Student: The residue that catches my eye is a glycine in a target loop, its backbone hydrogen bonded by both chains of an antibody Fv. The target is a glutaredoxin domain-containing protein: MDLETLEPGRTVELYISPACPYCSAALKHFDARGVTYAVHDAQNDRAARDAMFRYTGGDPTVPAIVVDGVYVQSGWGSPPRG

The starting heavy chain (HC) and light chain (LC), each numbered sequentially, are: VH: QVQLQESGPGLVKPSETLSLTCTVSGGSISGGYSLWGWIRQPPGKGLEWIGSILGSGITFYNPSLKSRVTISVDTSKNQFSLKMNSMTAADTAVYYCARADSSGITLGKQPSPYYFDYWGQGTLVTVSS VL: QSALTQPPSVSGAPGQRVAISCTGSSANIGAGNGVHWYQQLPRTAPKLLIYGSNERPSGVPDRFSGSQSGTSASLVITGLQPEDEADYFCQSKDISLNARVFGTGTKVTVL

The two are predicted to dock like this:
Amino acid sequence: MDLETLEPGRTVELYISPACPYCSAALKHFDARGVTYAVHDAQNDRAARDAMFRYTGGDPTVPAIVVDGVYVQSGWGSPPRG
Amino acid sequence: QVQLQESGPGLVKPSETLSLTCTVSGGSISGGYSLWGWIRQPPGKGLEWIGSILGSGITFYNPSLKSRVTISVDTSKNQFSLKMNSMTAADTAVYYCARADSSGITLGKQPSPYYFDYWGQGTLVTVSS
Amino acid sequence: QSALTQPPSVSGAPGQRVAISCTGSSANIGAGNGVHWYQQLPRTAPKLLIYGSNERPSGVPDRFSGSQSGTSASLVITGLQPEDEADYFCQSKDISLNARVFGTGTKVTVL
């Protein structure tokens, strides 16, 4: 799945940490493309963090990106970084 | 400095359950978001990840082994454990415990730090009648 | 496949350069996941050598370097020394299996 060209209408969830520059870059990209998303603060919300870990297999890299219930990527950019 | 030490029987009969414990010193299993893992290596062969556990108790298993593996933590003893059912000769291997470094939710500058930075010395488990 | 492919062995004389390839798929290395390398000296546990494809932990000499491109990664040892004789394993995350996958291993022989 190519997140760089994702069109509106998909269910997008991001697990993030506040002040994460890679998270901000991902959100700016989706905003610019008109993609609606939900943001989960994995740093400060224990339930959000546990949900992220279940998707990522314990990978703590943010942003963790889930599209239509499918874990797609940890990190942002090329190569993805968090 | 974190140290890990495997303990458990070196000989297991076919069809029985392997039970190993890893004791962690120089650091806390409940601290941070490190993954605590089990890896095995058949003699003369490569490494196979068995599974990992967070200090919170959330587990992750190699899909090929998931049906017979249970990993657990005991934070009061600073230990985590492996149980593997229905052992066969093919399960003869050196079993390692290891920490996957995860300094929490990381503001990254590199691809994922999803690596094992501290390893135990390993314990040979032989499956023989 | 769930394993990363490495050549079974490479060899070089002291002072020479050797390279070890690690070939994966779109589900692991090709998904942009970092590649980690471990050195295993005879009869010892593996030791982290390279993480995040190209980073060296403290204490690892700069003659060890790593890179990643496409679905593959490479470990390079320059100035090969007798103590570098060991088994080397790459490792990556596989998103489709939600698992950690190791390479098949490469024995480095110093001639």

Tutor: That glycine is G57, in a loop following the helix that carries target R49 and F53. Structures and changes in binding here all come from computer prediction, with nothing measured at the bench.

Student: What does the first step, HC I105F with LC K93R, do?

Tutor: It is predicted to be very harmful. HC I105 only grazes target Q43, but LC K93 forms a salt bridge with target D59 and hydrogen bonds to Y71 and the T56 backbone. Both replacements are bulkier, and with no reliable pose, neither can be singled out.

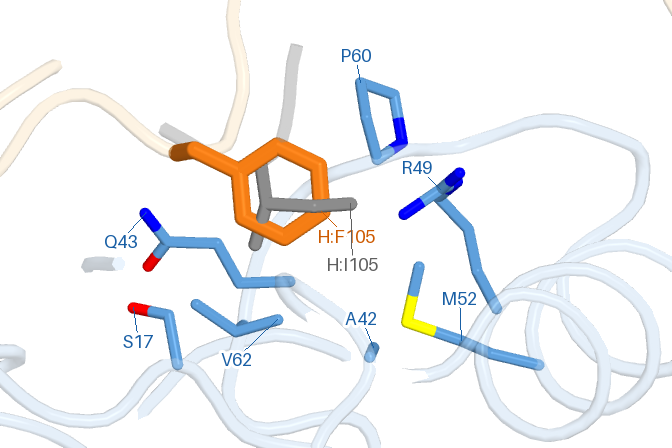
HC I105F near target A42, Q43 and R49, with the old side chain gray, the new orange and target residues blue. Here and below, any dashes link polar atoms that lie close in one sampled model; only those that persist from model to model count as bonds in the text.

Student: And HC G108L with HC S112V?

Tutor: This pair is predicted to be deleterious. In CDR-H3, G108 brushes target G82, while S112 brushes D59 and T61. Larger hydrophobic residues may restrict the loop, though the variant's placement is too uncertain to tell.

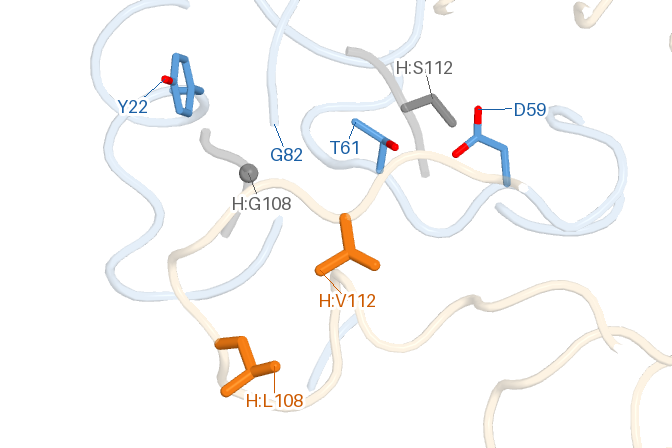
HC G108L and S112V overlaid on the earlier pose, near target D59, T61 and G82.

Student: How about LC A31W and LC I95V?

Tutor: Together they are predicted to be harmful. LC A31 lies lightly against target P80, and LC I95 rests on Y71. Tryptophan might crowd the edge, or valine might cover the tyrosine less well; no dependable pose settles it.

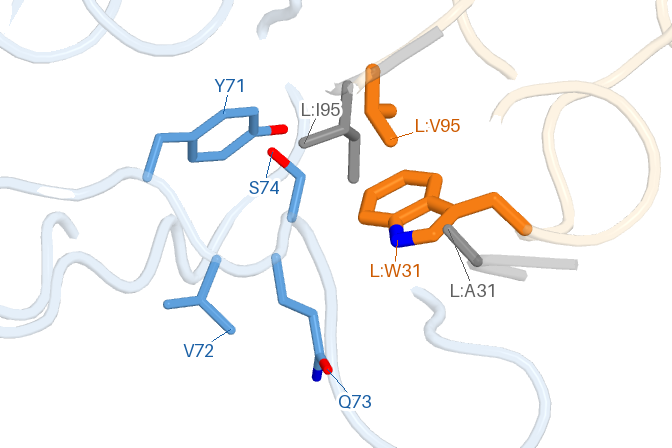
LC A31W and I95V beside target Y71, V72, Q73 and S74.

Student: What about HC I58Q with LC K93L?

Tutor: The prediction is strongly deleterious. HC I58 lies against D50 and R54 on the target helix, and glutamine makes that position polar. Leucine cannot supply LC K93's salt bridge or side-chain hydrogen bonds. Either could matter, and the new contacts are unresolved.

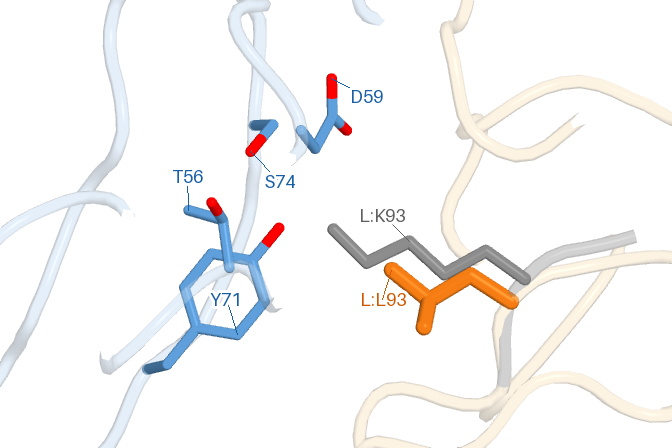
LC K93L among target T56, D59, Y71 and S74.

Student: Next, HC P111F and LC R100E?

Tutor: These are predicted to be highly harmful. HC P111 has no lasting target contact, whereas LC R100 hydrogen bonds to the G57 backbone. Glutamate cannot donate that bond and brings negative charge near target D59. Losing proline may also reshape CDR-H3, but no trustworthy pose emerges.

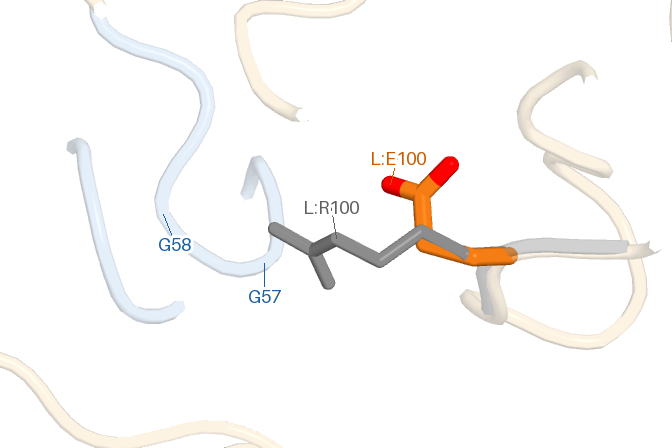
LC R100E overlaid on the earlier pose, beside target G57 and G58.

Student: HC F60Y and HC Y114F just add one hydroxyl and remove another. What happens?

Tutor: Even so, they are predicted to be severely deleterious. HC F60 covers target F53, G57 and G58, where a hydroxyl may not fit. HC Y114 hydrogen bonds to the G57 backbone, probably through the hydroxyl being removed. Without a credible pose, both explanations remain guesses.

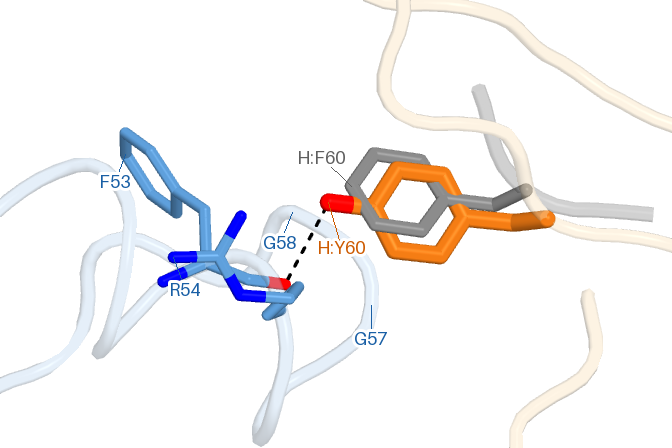
HC F60Y against target F53, R54, G57 and G58.

Student: And HC L35F alone?

Tutor: That one substitution is predicted to be very harmful. This CDR-H1 leucine sits against target G58. The variant cannot be placed reliably, but I infer that a rigid ring is too large so close to the loop's backbone.

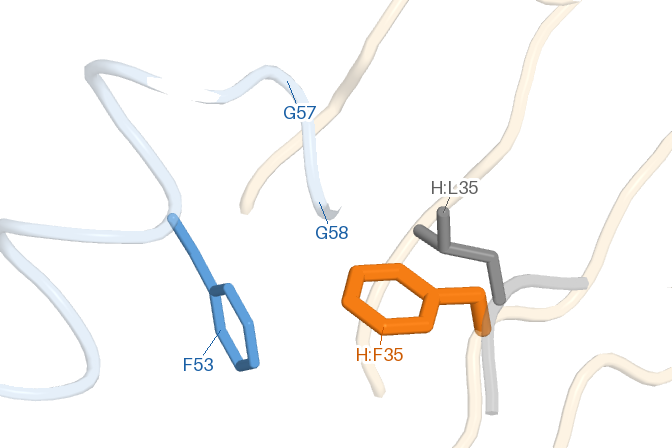
HC L35F near target F53, G57 and G58.

Student: What comes of HC G32D with HC K109R?

Tutor: They are predicted to be beneficial, and both enter the incumbent. HC G32 has no steady partner, while aspartate forms salt bridges with target R46 and R49. HC R109 merely skims R81 and G82, much as lysine skims G82. HC Y114 also gains hydrogen bonds to the G58 and D59 backbone, although HC L35 leaves G58. Charge pairing is the likeliest cause, but neither substitution is tested alone.

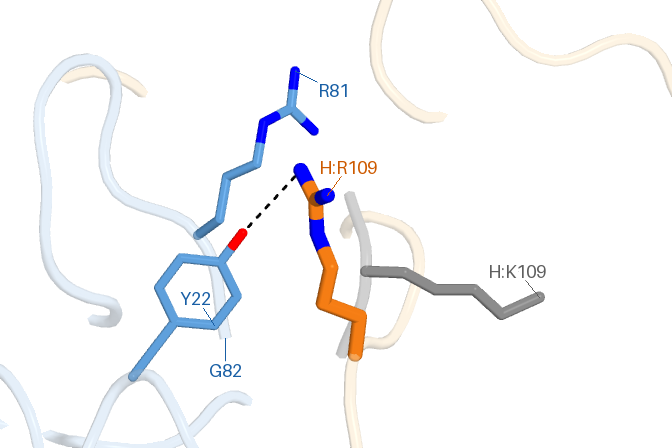
HC K109R near target Y22, R81 and G82, with the old binder overlaid on the new pose.

Student: What does LC K93R do by itself?

Tutor: It is predicted to be harmful. Arginine keeps the target D59 salt bridge and the hydrogen bonds to T56 and Y71, while its packing moves from Y71 to T56. Such similar contacts hardly explain the loss.

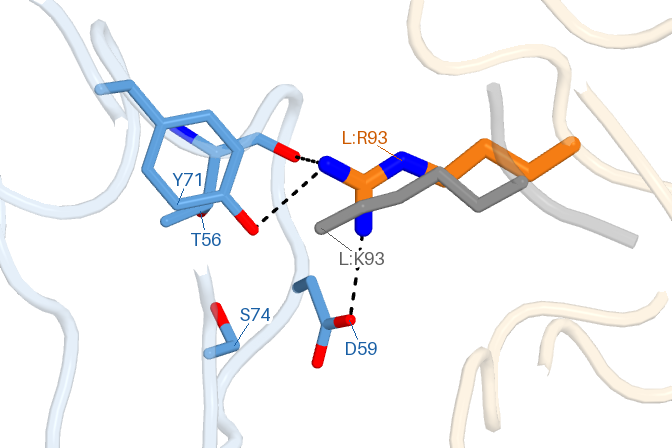
LC K93R among target T56, D59, Y71 and S74.

Student: And LC R100T?

Tutor: Threonine is predicted to be deleterious here. It loses the hydrogen bond to the target G57 backbone, presumably being too short. HC Y33's hydrogen bond to R49 also disappears, and new packing by HC S102 on P60 and HC L107 on P21 apparently fails to compensate.

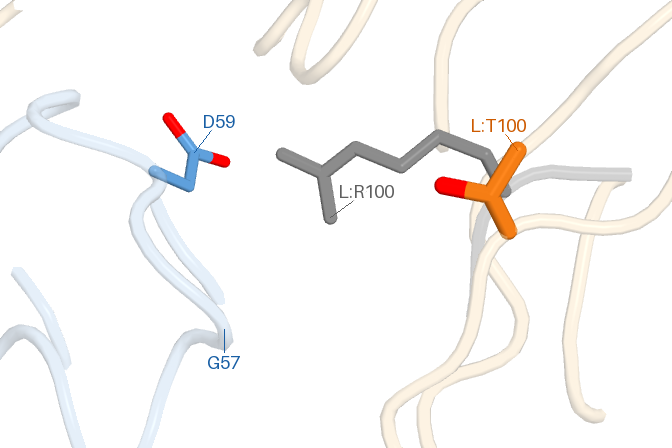
LC R100T near target G57 and D59.

Student: How do HC D32P and HC L54F fare?

Tutor: A strongly harmful effect is predicted. Proline lacks the charge that pairs with target R46 and R49, and phenylalanine adds bulk where HC L54 meets target F53. The pose becomes uncertain, so their shares are unknown.

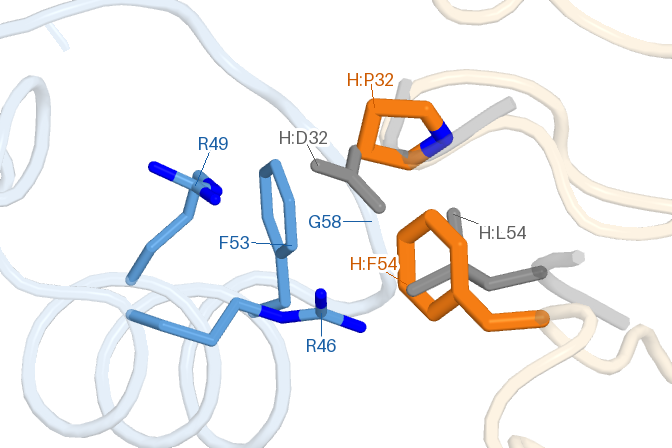
HC L54F and D32P near target R46, R49 and F53.

Student: What about HC T106S?

Tutor: It is predicted to be neutral, so the incumbent keeps threonine. Where threonine has no stable contact, serine touches target T61 and makes a backbone hydrogen bond with P60. Extra contacts need not improve predicted binding.

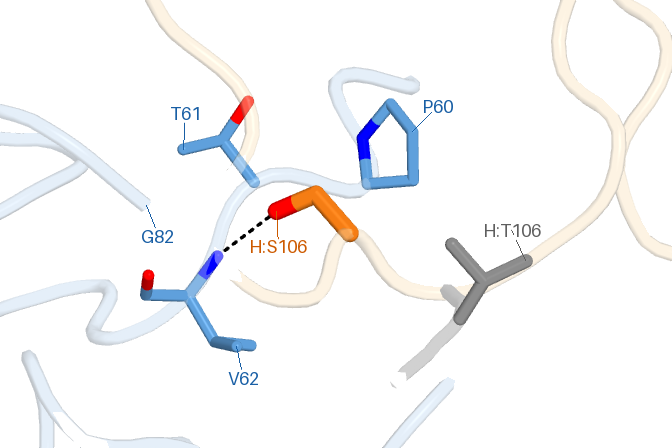
HC T106S near target P60 and T61, with the old binder overlaid on the new pose.

Student: Then HC G108Y with HC P113S?

Tutor: The combination is predicted to be highly deleterious. Tyrosine spreads over target C20, P21, Y22 and G82, far beyond glycine's reach, but serine loosens proline's packing on P60. Hydrogen bonds from HC Y33 to R49 and HC Y114 to D59 vanish. Perhaps CDR-H3 depends on glycine's flexibility, proline's rigidity or both.

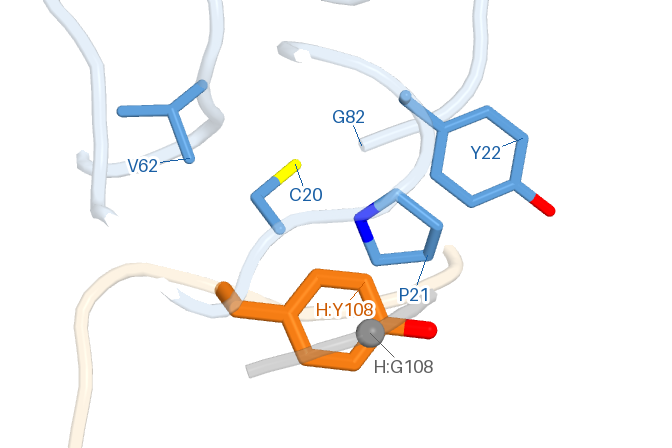
HC G108Y near target C20, P21 and Y22, with the old binder overlaid on the new pose.

Student: And LC A31R?

Tutor: This is predicted to be helpful and joins the incumbent. Alanine grazes target P80; arginine also reaches M1, V72 and Q73, all lightly. The pose shifts: HC L35 returns to G58, and HC L107 gains a backbone hydrogen bond to S17 and packing on A42. Meanwhile HC I105 loses its packing and HC Y33 its R49 hydrogen bond. The benefit may lie in this repositioning, since arginine makes no firm contact.

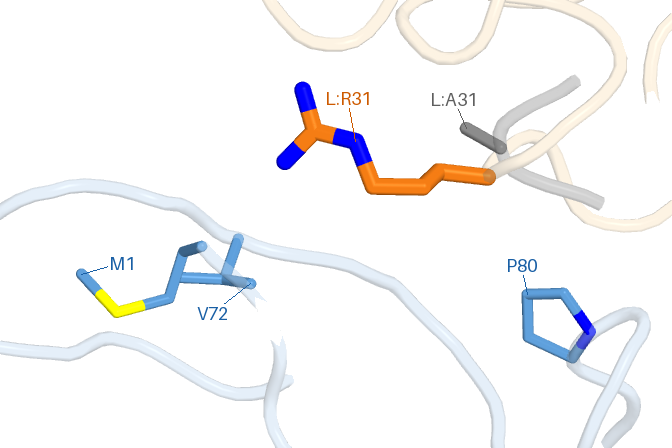
LC A31R near target M1, V72 and P80.

Student: What does HC S112M bring?

Tutor: It is predicted to be harmful. Methionine presses on target P60 and T61, which serine only brushes. The added contact does not explain the result, though a small residue may suit this loop better.

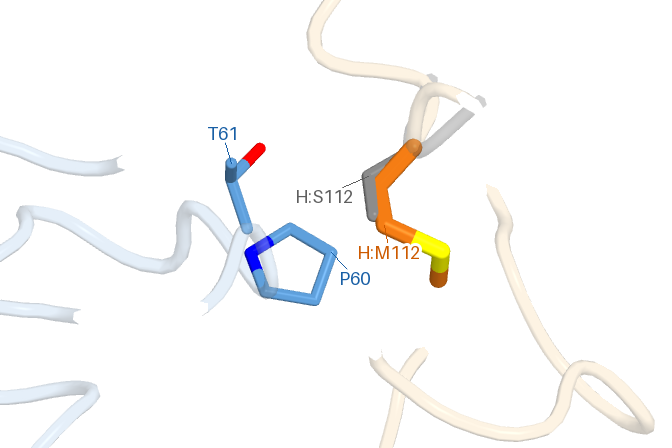
HC S112M beside target P60 and T61.

Student: What about HC I105F with LC K93R on this incumbent?

Tutor: The pair is predicted to be severely deleterious. Phenylalanine goes beyond isoleucine's light touch on target Q43 to nestle among S17, A42, Q43, R49, M52 and V62. However, the pose moves, HC L107 loses its backbone hydrogen bonds, and LC position 93 loses the D59 salt bridge. The ring may displace HC L107, but its own effect is not isolated.

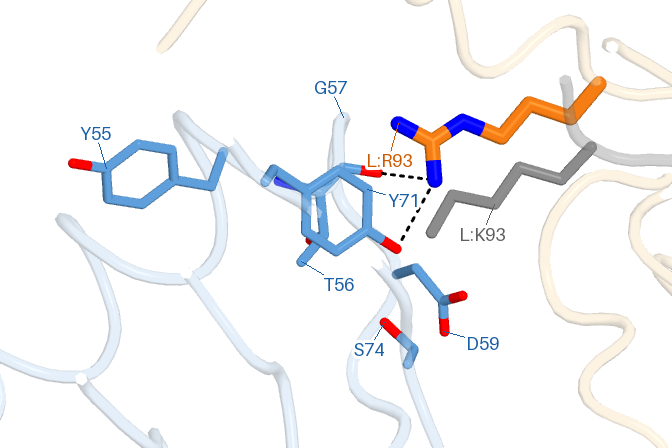
LC K93R near target T56, D59 and Y71.

Student: And HC L107G with HC Y114G?

Tutor: They are predicted to be harmful. HC L107 packs against target A42, Q43, P60 and V62, while glycine only skims C20, Y22 and V62. Removing HC Y114's ring ends its contacts with G57, G58 and D59. As the pose shifts, HC I105 gains packing, but LC N33 loses hydrogen bonds to D59 and T61. Both removals plausibly contribute.

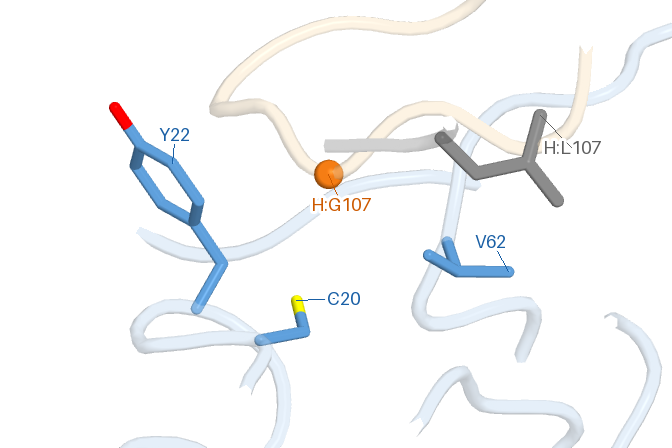
HC L107G near target C20, Y22 and V62, with the old binder overlaid on the new pose.

Student: What does LC K93R alone do now?

Tutor: It is predicted to be very harmful, so it could account for the loss seen alongside HC I105F. Arginine retains lysine's salt bridge, hydrogen bonds and Y71 packing, yet LC N33 leaves target T61 and HC R109 leaves A19. Its broader head may disturb the surrounding fit, though the contacts explain this only partly.

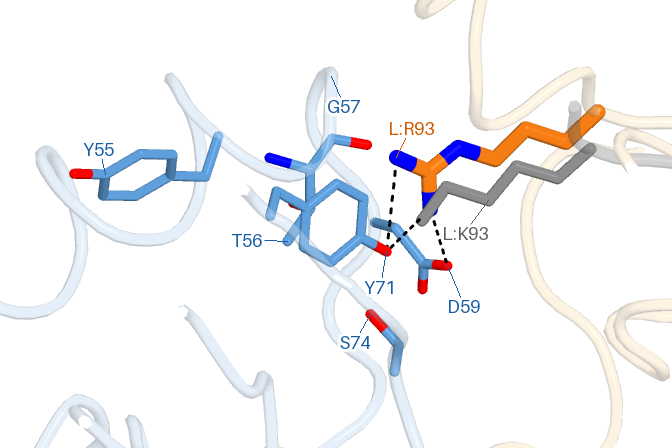
LC K93R amid target T56, G57, D59 and Y71.

Student: Which design comes out best?

Tutor: The one carrying HC G32D, HC K109R and LC A31R. It is predicted to bind far better than the start, with moderate confidence in its interface: VH: QVQLQESGPGLVKPSETLSLTCTVSGGSISGDYSLWGWIRQPPGKGLEWIGSILGSGITFYNPSLKSRVTISVDTSKNQFSLKMNSMTAADTAVYYCARADSSGITLGRQPSPYYFDYWGQGTLVTVSS VL: QSALTQPPSVSGAPGQRVAISCTGSSANIGRGNGVHWYQQLPRTAPKLLIYGSNERPSGVPDRFSGSQSGTSASLVITGLQPEDEADYFCQSKDISLNARVFGTGTKVTVL

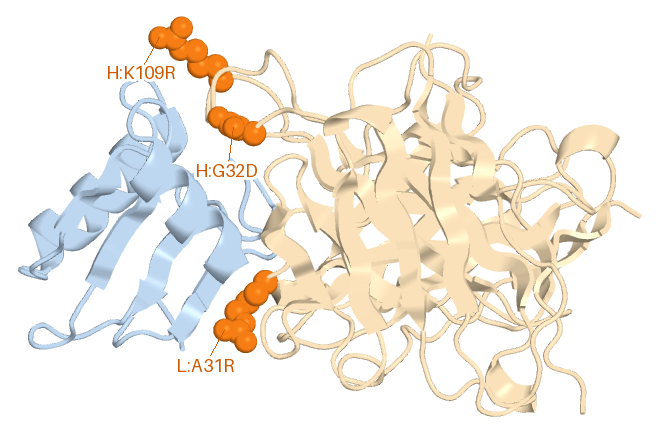
The final complex, with the target pale blue, the binder pale orange and side chains differing from the start as orange spheres.

Student: So what does this target want?

Tutor: The predictions favor lysine specifically at LC 93, joining target T56, D59 and Y71. Around the G57 loop they favor leucine at HC 35 and arginine at LC 100, although that arginine shows no steady contact in the final pose. Arginine also suits LC 31, at the rim.

Evidence from paired substitutions is less direct, but supports aspartate at HC 32 facing target R46 and R49, hydrophobic HC L54, I58 and F60 along the helix, HC L107 against A42 and V62, and HC Y114 bonding to the G57 backbone. The predictions argue against extra bulk at HC 35 or 112, replacing LC K93 even with arginine, and enlarging CDR-H3 residues merely to add contact.